The starting design is an 88-residue helical minibinder lying against a DUF2958 family protein from Dyadobacter. Its long second helix makes much of the contact, flanked by the first helix, the loops and the start of the third helix. All structures and binding effects here come from computation, not experiment.

Target: MSRLLTPAEQALLEENGMRTDQGNEIDPPPVVKLFAVNGVATWLLTELSPFYPGMAFGLADLNDGKPELDNVFMPELETVQFDDDGGFIVEKDEDFKPEYPLSVFTEAAIMCGKITEDPEQLALAQRRLESRAP

Starting design: MDPESKEIVRRMAALRDRRRAWRERNREAPAEAPLEELYAIRDAKRAIVREHAEKVKELFAARREATGPLGGGGLEEFFEALEREAAR

The two are predicted to dock like this:
């Protein structure tokens, strides 16, 4: 049972991962947004692997100017750590309501050097992706 | 490090280099960067993990036990760290 994911979120992430593993090209919106409580990292996830438990996929921003699509291990994100600053390391943004697919968030993040939810930057990213579509 | 782990590290390093080359080719026009290459790299990383699932689980568990939680880095960062340690 995941600390960060509801059963509904886990099911959708698994469905997306299954479709991708079967060779379907999908571009879903992020299912969840996770962030480090100390503010240094953000993840927008769309998939869970059907063959490696806990392996998720999405857009990761580790505050290094190089946001990247990569696989991440949910157990690493779900590990509760109590340090001397007294907190969980990763939480879910319960107010996250994406209006764009992951590709648009990724384009915007590459343009900006970080994950952004700025509507102007997301709309620009969408237009640039549409201008390059065949 | 055992031969299987060395092979995984070599393959993951090649994908990291492929991703870095992609970013470098698109550095001056990042908004025009073709995302298909990133998805191809994702699929290749997943294939490596599928082929070597038990060893990858072993490597991840061992590093987490030795160093504690690894943070939110992905497969690329994890295997890059293993590559650096193997080079010592």
């Amino acid at each position: 049972m995941s600390r960060l994911l509801t059963p509904a979120e886990q099911a959708l992430l698994e469905e997306n991962g299954m479709r991708t593993d079967q060779g379907n090209e999908i571009d879903p919106p992020p299912v969840v947004k996770l962030f480090a409580v100390n503010g240094v990292a953000t993840w927008l996830l769309t998939e869970l692997s059907p063959f490696y438990p806990g392996m998720a996929f999405g857009l990761a921003d580790l505050n290094d100017g190089k946001p990247e699509l990569d696989n991440v291990f949910m157990p690493e994100l779900e590990t509760v750590q109590f340090d001397d600053d007294g907190g969980f390391i990763v939480e879910k943004d319960e107010d996250f309501k994406p209006e764009y697919p992951l590709s648009v968030f990724t384009e915007a993040a590459i343009m900006c050097g970080k994950i952004t939810e700025d509507p102007e930057q997301l709309a620009l990213a969408q237009r640039r992706l549409e201008s390059r579509a065949p | 490090m055992d031969p299987e782990s060395k092979e995984i590290v070599r393959r993951m390093a090649a994908l990291r280099d492929r991703r870095r080359a992609w970013r470098e080719r698109n550095r001056e026009a990042p908004a025009e960067a073709p995302l298909e290459e990133l998805y191809a790299i994702r699929d290749a990383k997943r294939a490596i993990v599928r082929e070597h699932a038990e060893k990858v689980k072993e490597l991840f568990a061992a590093r987490r036990e030795a160093t504690g939680p690894l943070g939110g880095g992905g497969l690329e960062e994890f295997f890059e760290a293993l590559e650096r340690e193997a080079a010592r």

In that design, binder Arg19 forms a salt bridge with target Glu68. Along the second helix, Lys45 pairs with target Asp70 and Arg50 with target Asp21, while Val49 and Val56 rest against target Tyr52. Each variant changes the binder and is compared with the running best, initially this design.

Assume p.Ala33Gly and p.Gly72Trp are introduced. Is binding predicted to drop? No, it is predicted to rise. Loop position 33 loses its backbone hydrogen bond to target Arg132. In the other loop, Gly72 offers only a backbone hydrogen bond to target Trp43, whereas tryptophan nestles among the target's Ala36, Trp43, Leu77, Phe88 and Val90. Covering this nonpolar patch probably helps, though neither change is tested alone. Both carry forward.

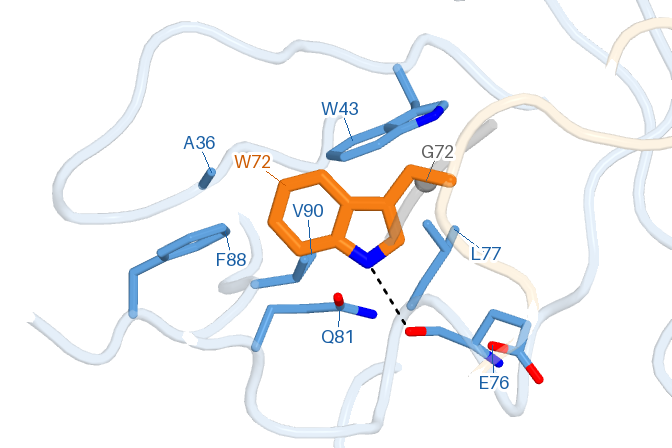
Here p.Gly72Trp appears near target Trp43, Leu77, Phe88 and Val90, with the old residue gray, the new orange and the target blue. These views use one predicted model apiece and draw its polar contacts as dashes; the description keeps to bonds found in a majority of the models.

Weaker or stronger: the binder with p.Val49Leu? Much stronger, by prediction. In the second helix, valine touches target Tyr52 and Met55, while leucine lies against Phe51 and Tyr52. Binder Arg46 also switches its salt bridge from target Glu47 to Asp21. The longer side chain seems to fit the aromatic pair better, and it joins the running best.

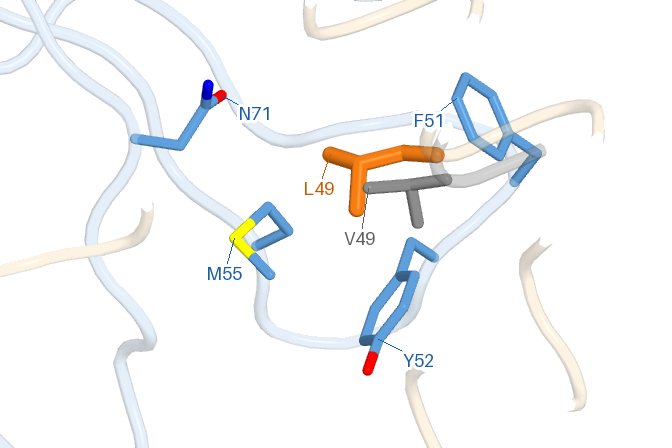
The p.Val49Leu site with target Phe51, Tyr52 and Met55.

What is your best estimate: does p.Arg23Lys with p.Arg50Glu strengthen, weaken or preserve binding? It weakens it greatly, by this estimate, and no reliable pose emerges. In the running best, first-helix Arg23 hydrogen-bonds to the backbone of target Pro67, and Arg50 pairs with target Asp21. Glutamate could repel that aspartate, but the lysine may share the blame.

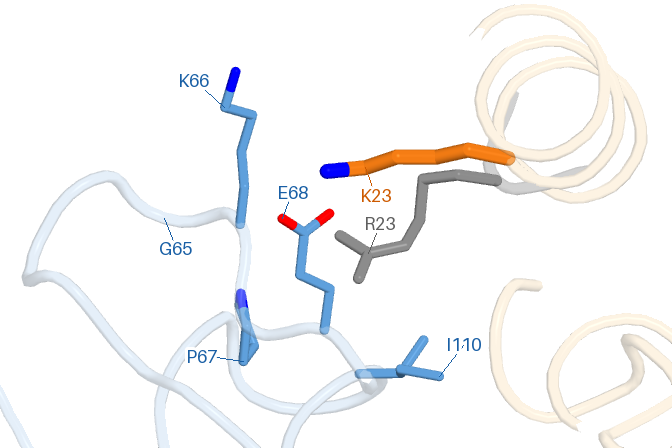
The p.Arg23Lys site with target Lys66, Pro67 and Ile110.

Suppose p.Gly71Asn is made. Is binding predicted to drop? Yes, sharply. This loop residue keeps its backbone hydrogen bond to target Glu76, but binder Trp72 leaves target Ala36, and binder Leu75 loses a hydrogen bond to target Asp70. Glycine may permit a loop shape that seats both neighbors.

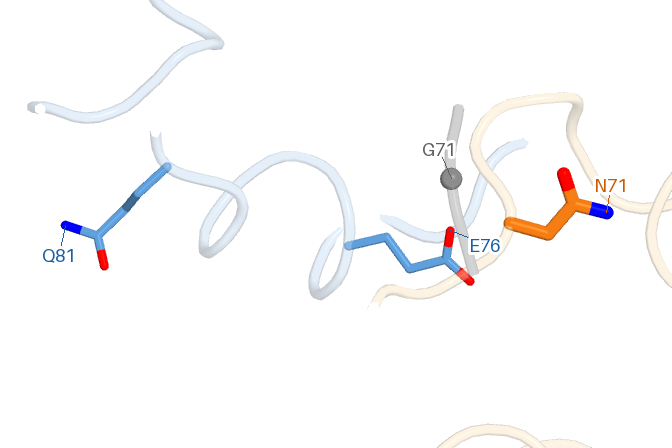
The p.Gly71Asn site with target Glu76 and Gln81.

Weaker or stronger with p.Leu49Phe and p.Arg50His? Far weaker in the prediction, which cannot place the binder with confidence. Phenylalanine may crowd target Phe51 and Tyr52, where leucine fits. Histidine, shorter than arginine and mostly neutral, is a poor partner for target Asp21. Either could be responsible.

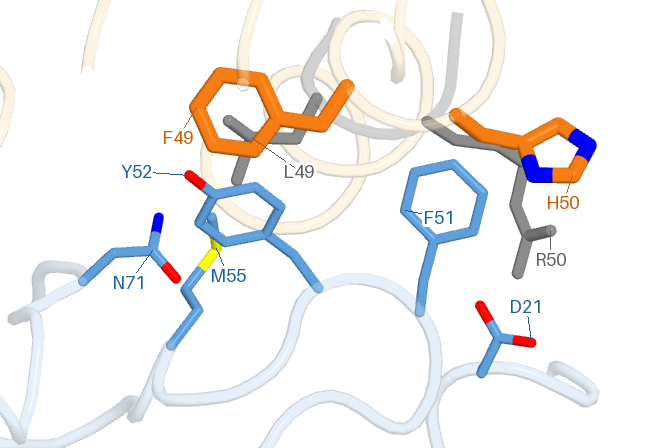
The p.Leu49Phe and p.Arg50His sites with target Asp21, Phe51 and Tyr52.

Would you estimate that p.Arg19Tyr with p.Arg23Ser strengthens, weakens or preserves binding? It weakens it, by this estimate. In the first helix, Tyr19 still touches target Glu68 but cannot form arginine's salt bridge. It hydrogen-bonds to the backbone of target Pro67, while Ser23 gives up arginine's contacts with Pro67 and Ile110. Lost charge and reach plausibly both matter.

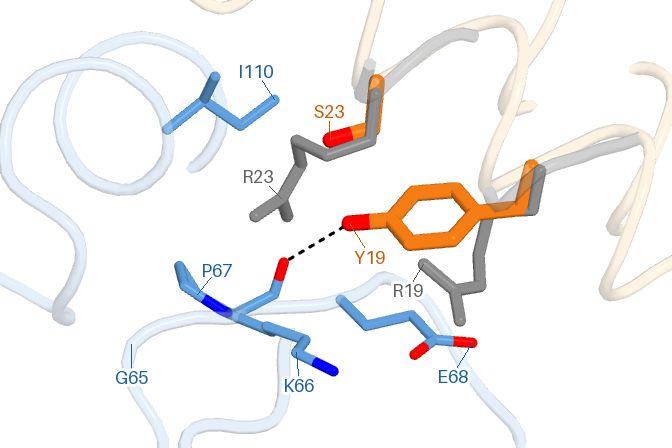
The p.Arg19Tyr and p.Arg23Ser sites with target Pro67, Glu68 and Ile110.

Assume p.Ala31Gln is introduced. Is binding predicted to drop? No, it is predicted to stay about level. The loop alanine only grazes target Arg128 and Arg132, and glutamine finds no lasting partner, so little appears to be at stake. The running best keeps alanine.

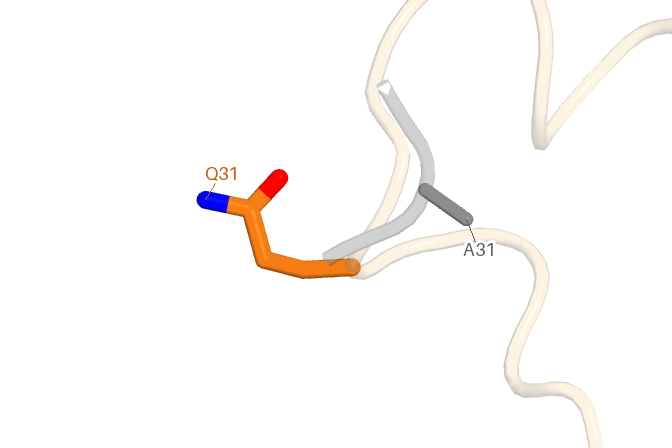
The p.Ala31Gln site, with the old binder laid onto the new pose and no target residue close enough to draw.

Weaker or stronger: the binder with p.Tyr39Leu? Weaker, as modelled. Tyrosine, early in the second helix, rests on target Leu69, which leucine scarcely reaches. The broad ring probably covers this nonpolar spot better.

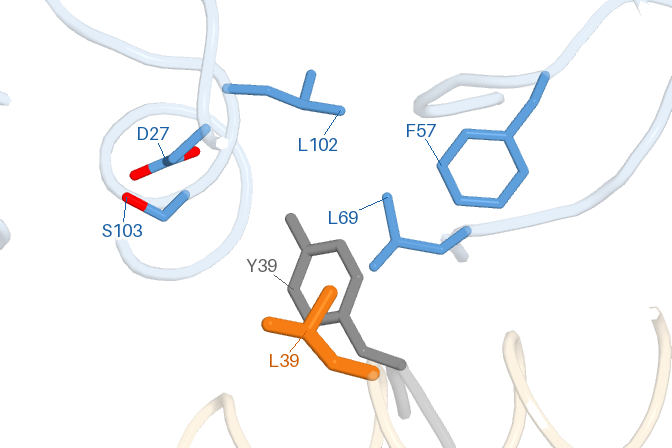
The p.Tyr39Leu site with target Phe57, Leu69 and Ser103.

By your estimate, does p.Phe60Met with p.Glu77Val strengthen, weaken or preserve binding? It is estimated to strengthen it. In the second helix, Phe60 touches target Met55 and Phe73, and methionine keeps only Phe73. In the third, binder Glu77 brushes target Leu62, and valine makes no steady contact. These contacts do not explain the gain, though shedding a negative charge may suit an acidic target. Both changes enter the running best.

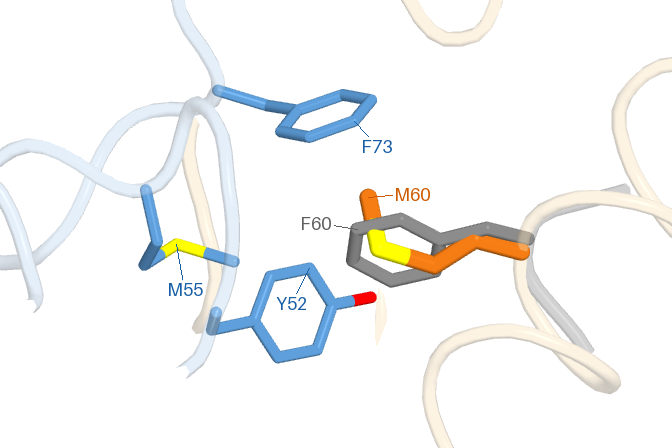
The p.Phe60Met site with target Tyr52, Met55 and Phe73.

Suppose p.Val56Thr is made. Is binding predicted to drop? Yes, steeply. Both residues lie against target Tyr52 from the second helix, so the contacts offer no explanation. Threonine replaces a methyl group with a hydroxyl, which may be costly to bury against the ring.

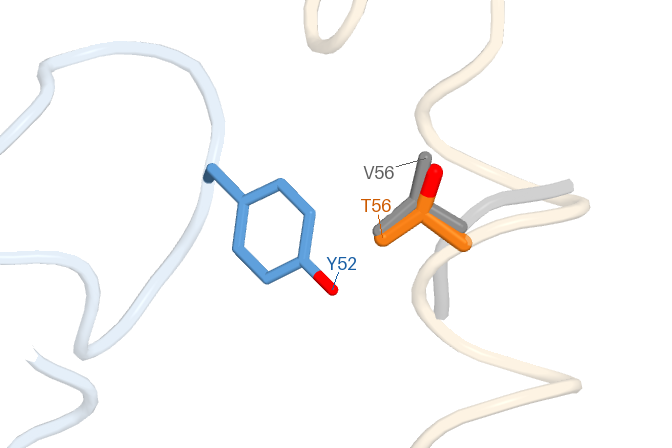
The p.Val56Thr site with target Tyr52.

Weaker or stronger with p.Arg50Ile? Much weaker, by prediction. Isoleucine keeps arginine's contact with target Phe51 but loses the salt bridge to Asp21, and binder Arg46 and Leu49 both slip off Phe51. Together with the glutamate and histidine variants, this suggests that position 50 needs a long, positive side chain.

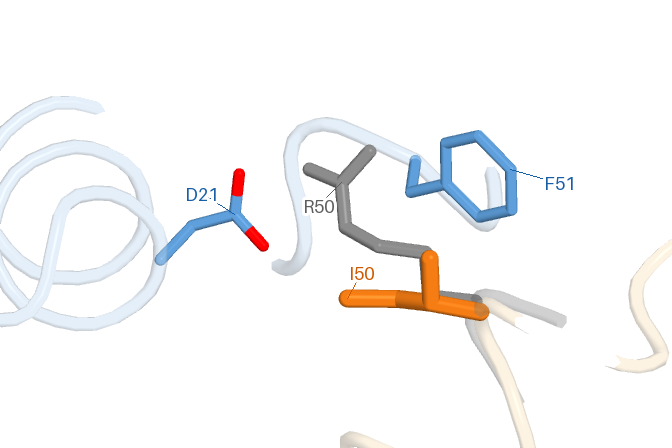
The p.Arg50Ile site with target Asp21 and Phe51.

What is your estimate for p.Arg19Tyr alone: is binding strengthened, weakened or preserved? Greatly weakened, by this estimate. Tyrosine again trades the salt bridge with target Glu68 for a hydrogen bond to the Pro67 backbone. With binder Arg23 intact, the lost charge pair is the likeliest cause.

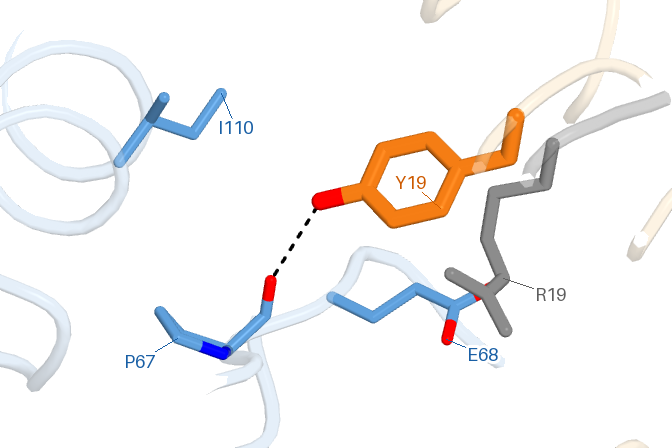
The p.Arg19Tyr site with target Pro67, Glu68 and Ile110.

Assume p.Tyr39Phe and p.Lys45Ala are introduced. Is binding predicted to drop? Yes, it is. Phenylalanine keeps tyrosine's contact with target Leu69 and adds Ser103. Further along the second helix, alanine forfeits lysine's salt bridge to target Asp70 and merely skims Asn71. That loss is the more obvious suspect, but it is not isolated.

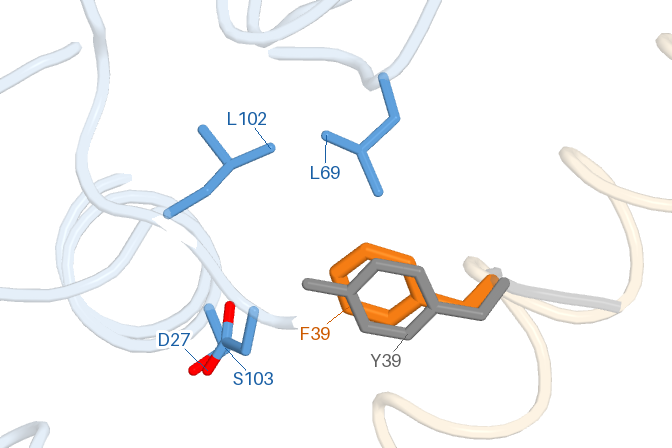
The p.Tyr39Phe site with target Leu69, Leu102 and Ser103.

Weaker or stronger: the binder with p.Pro30Gly and p.Leu75Lys? Far weaker, as computed, with no dependable pose. In the running best, loop residue Pro30 hardly meets target Arg128 and Arg132, while third-helix Leu75 lies on target Asn71 and hydrogen-bonds through its backbone to Asp70 and Asn71. Glycine may loosen the loop, and lysine may put charge where a nonpolar group fits better.

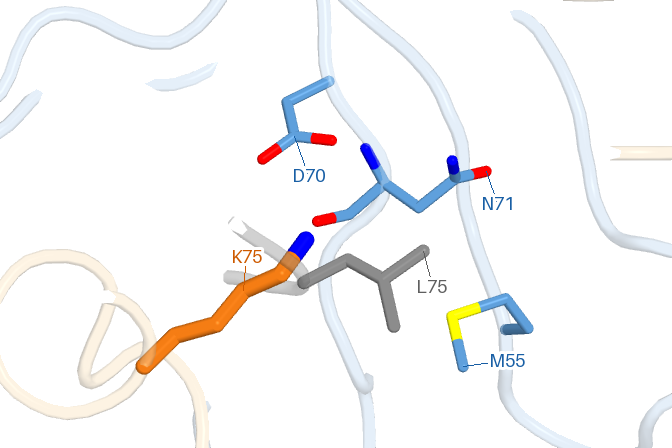
The p.Leu75Lys site with target Met55, Asp70 and Asn71, the variant laid onto the earlier design's pose.

Would you expect p.Pro30Lys with p.Leu75Gln to strengthen, weaken or preserve binding? It weakens it greatly, by this estimate. Lys30 only grazes target Arg128. Gln75 touches target Met55 and hydrogen-bonds to Asn71, but the backbone bonds that leucine makes are gone, as is binder Glu76's bond to target Asp70. The start of the third helix seems less well anchored, though losing the proline may contribute.

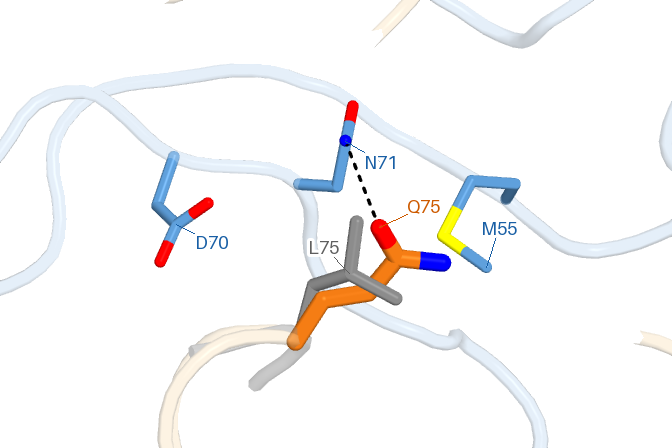
The p.Leu75Gln site with target Met55, Asp70 and Asn71.

Suppose p.Lys45Ala and p.Leu49Val are made. Is binding predicted to drop? Yes, a drop is predicted. The salt bridge to target Asp70 disappears again, and binder Arg46 returns from target Asp21 to Glu47. Valine touches target Phe51, Tyr52 and Met55, so leucine's earlier advantage probably reflects fit more than simply reaching Phe51. Either change could account for this result.

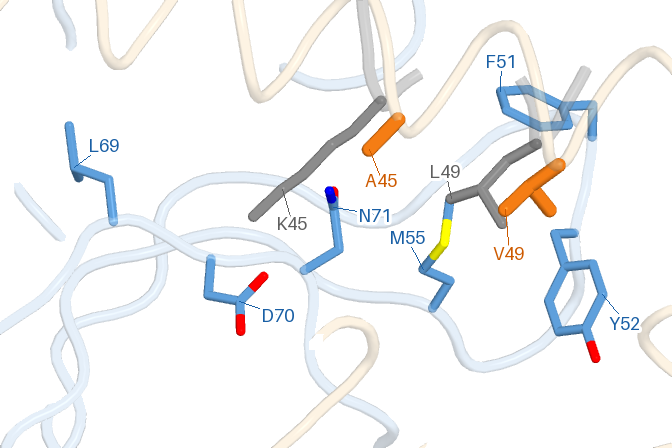
The p.Leu49Val and p.Lys45Ala sites with target Phe51, Tyr52 and Asp70.

Weaker or stronger with p.Pro30Gln? Weaker, in the prediction. Proline barely meets target Arg128 and Arg132, and glutamine has no steady contact, so the interface explains little. Proline may stiffen the binder's loop, which also cautions against blaming position 75 alone for the two variants that change both sites.

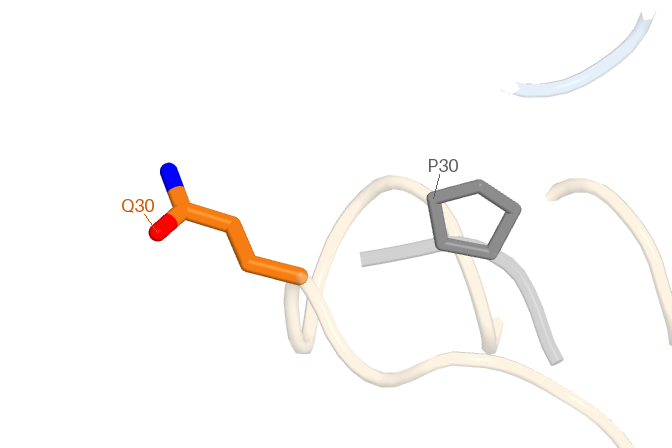
The p.Pro30Gln site, with the old binder laid onto the new pose and no target residue near enough to draw.

The best design overall carries p.Ala33Gly, p.Val49Leu, p.Phe60Met, p.Gly72Trp and p.Glu77Val. It is predicted to bind far better than the start, with a confidently modelled interface.

Final design: MDPESKEIVRRMAALRDRRRAWRERNREAPAEGPLEELYAIRDAKRAILREHAEKVKELMAARREATGPLGWGGLEVFFEALEREAAR

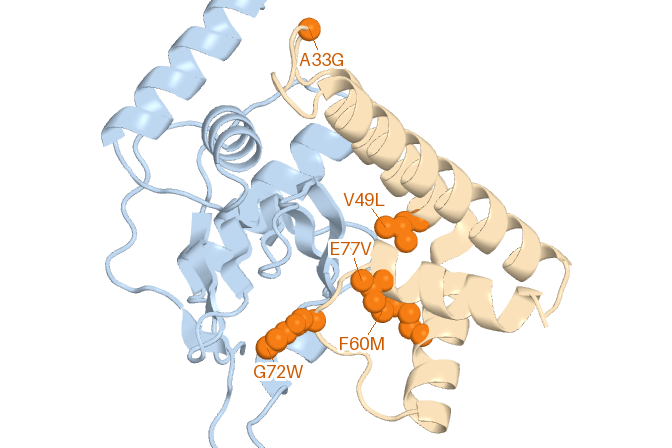
The final complex, with the target pale blue, the binder pale orange and side chains that differ from the start as orange spheres.

Against this target, the predictions favor positive side chains facing its acidic residues: binder Arg19 at Glu68, Arg50 at Asp21 and, on evidence from paired changes only, Lys45 at Asp70. They also favor well-fitted nonpolar contacts: binder Leu49 on target Phe51 and Tyr52, Val56 on Tyr52, and a ring at position 39 on Leu69. With less certainty, they support binder Trp72 in the patch around target Trp43 and Leu75 beside target Asn71. They disfavor removing those salt bridges, putting a hydroxyl at binder position 56, or replacing the binder's Pro30 and Gly71, which appear to shape its loops.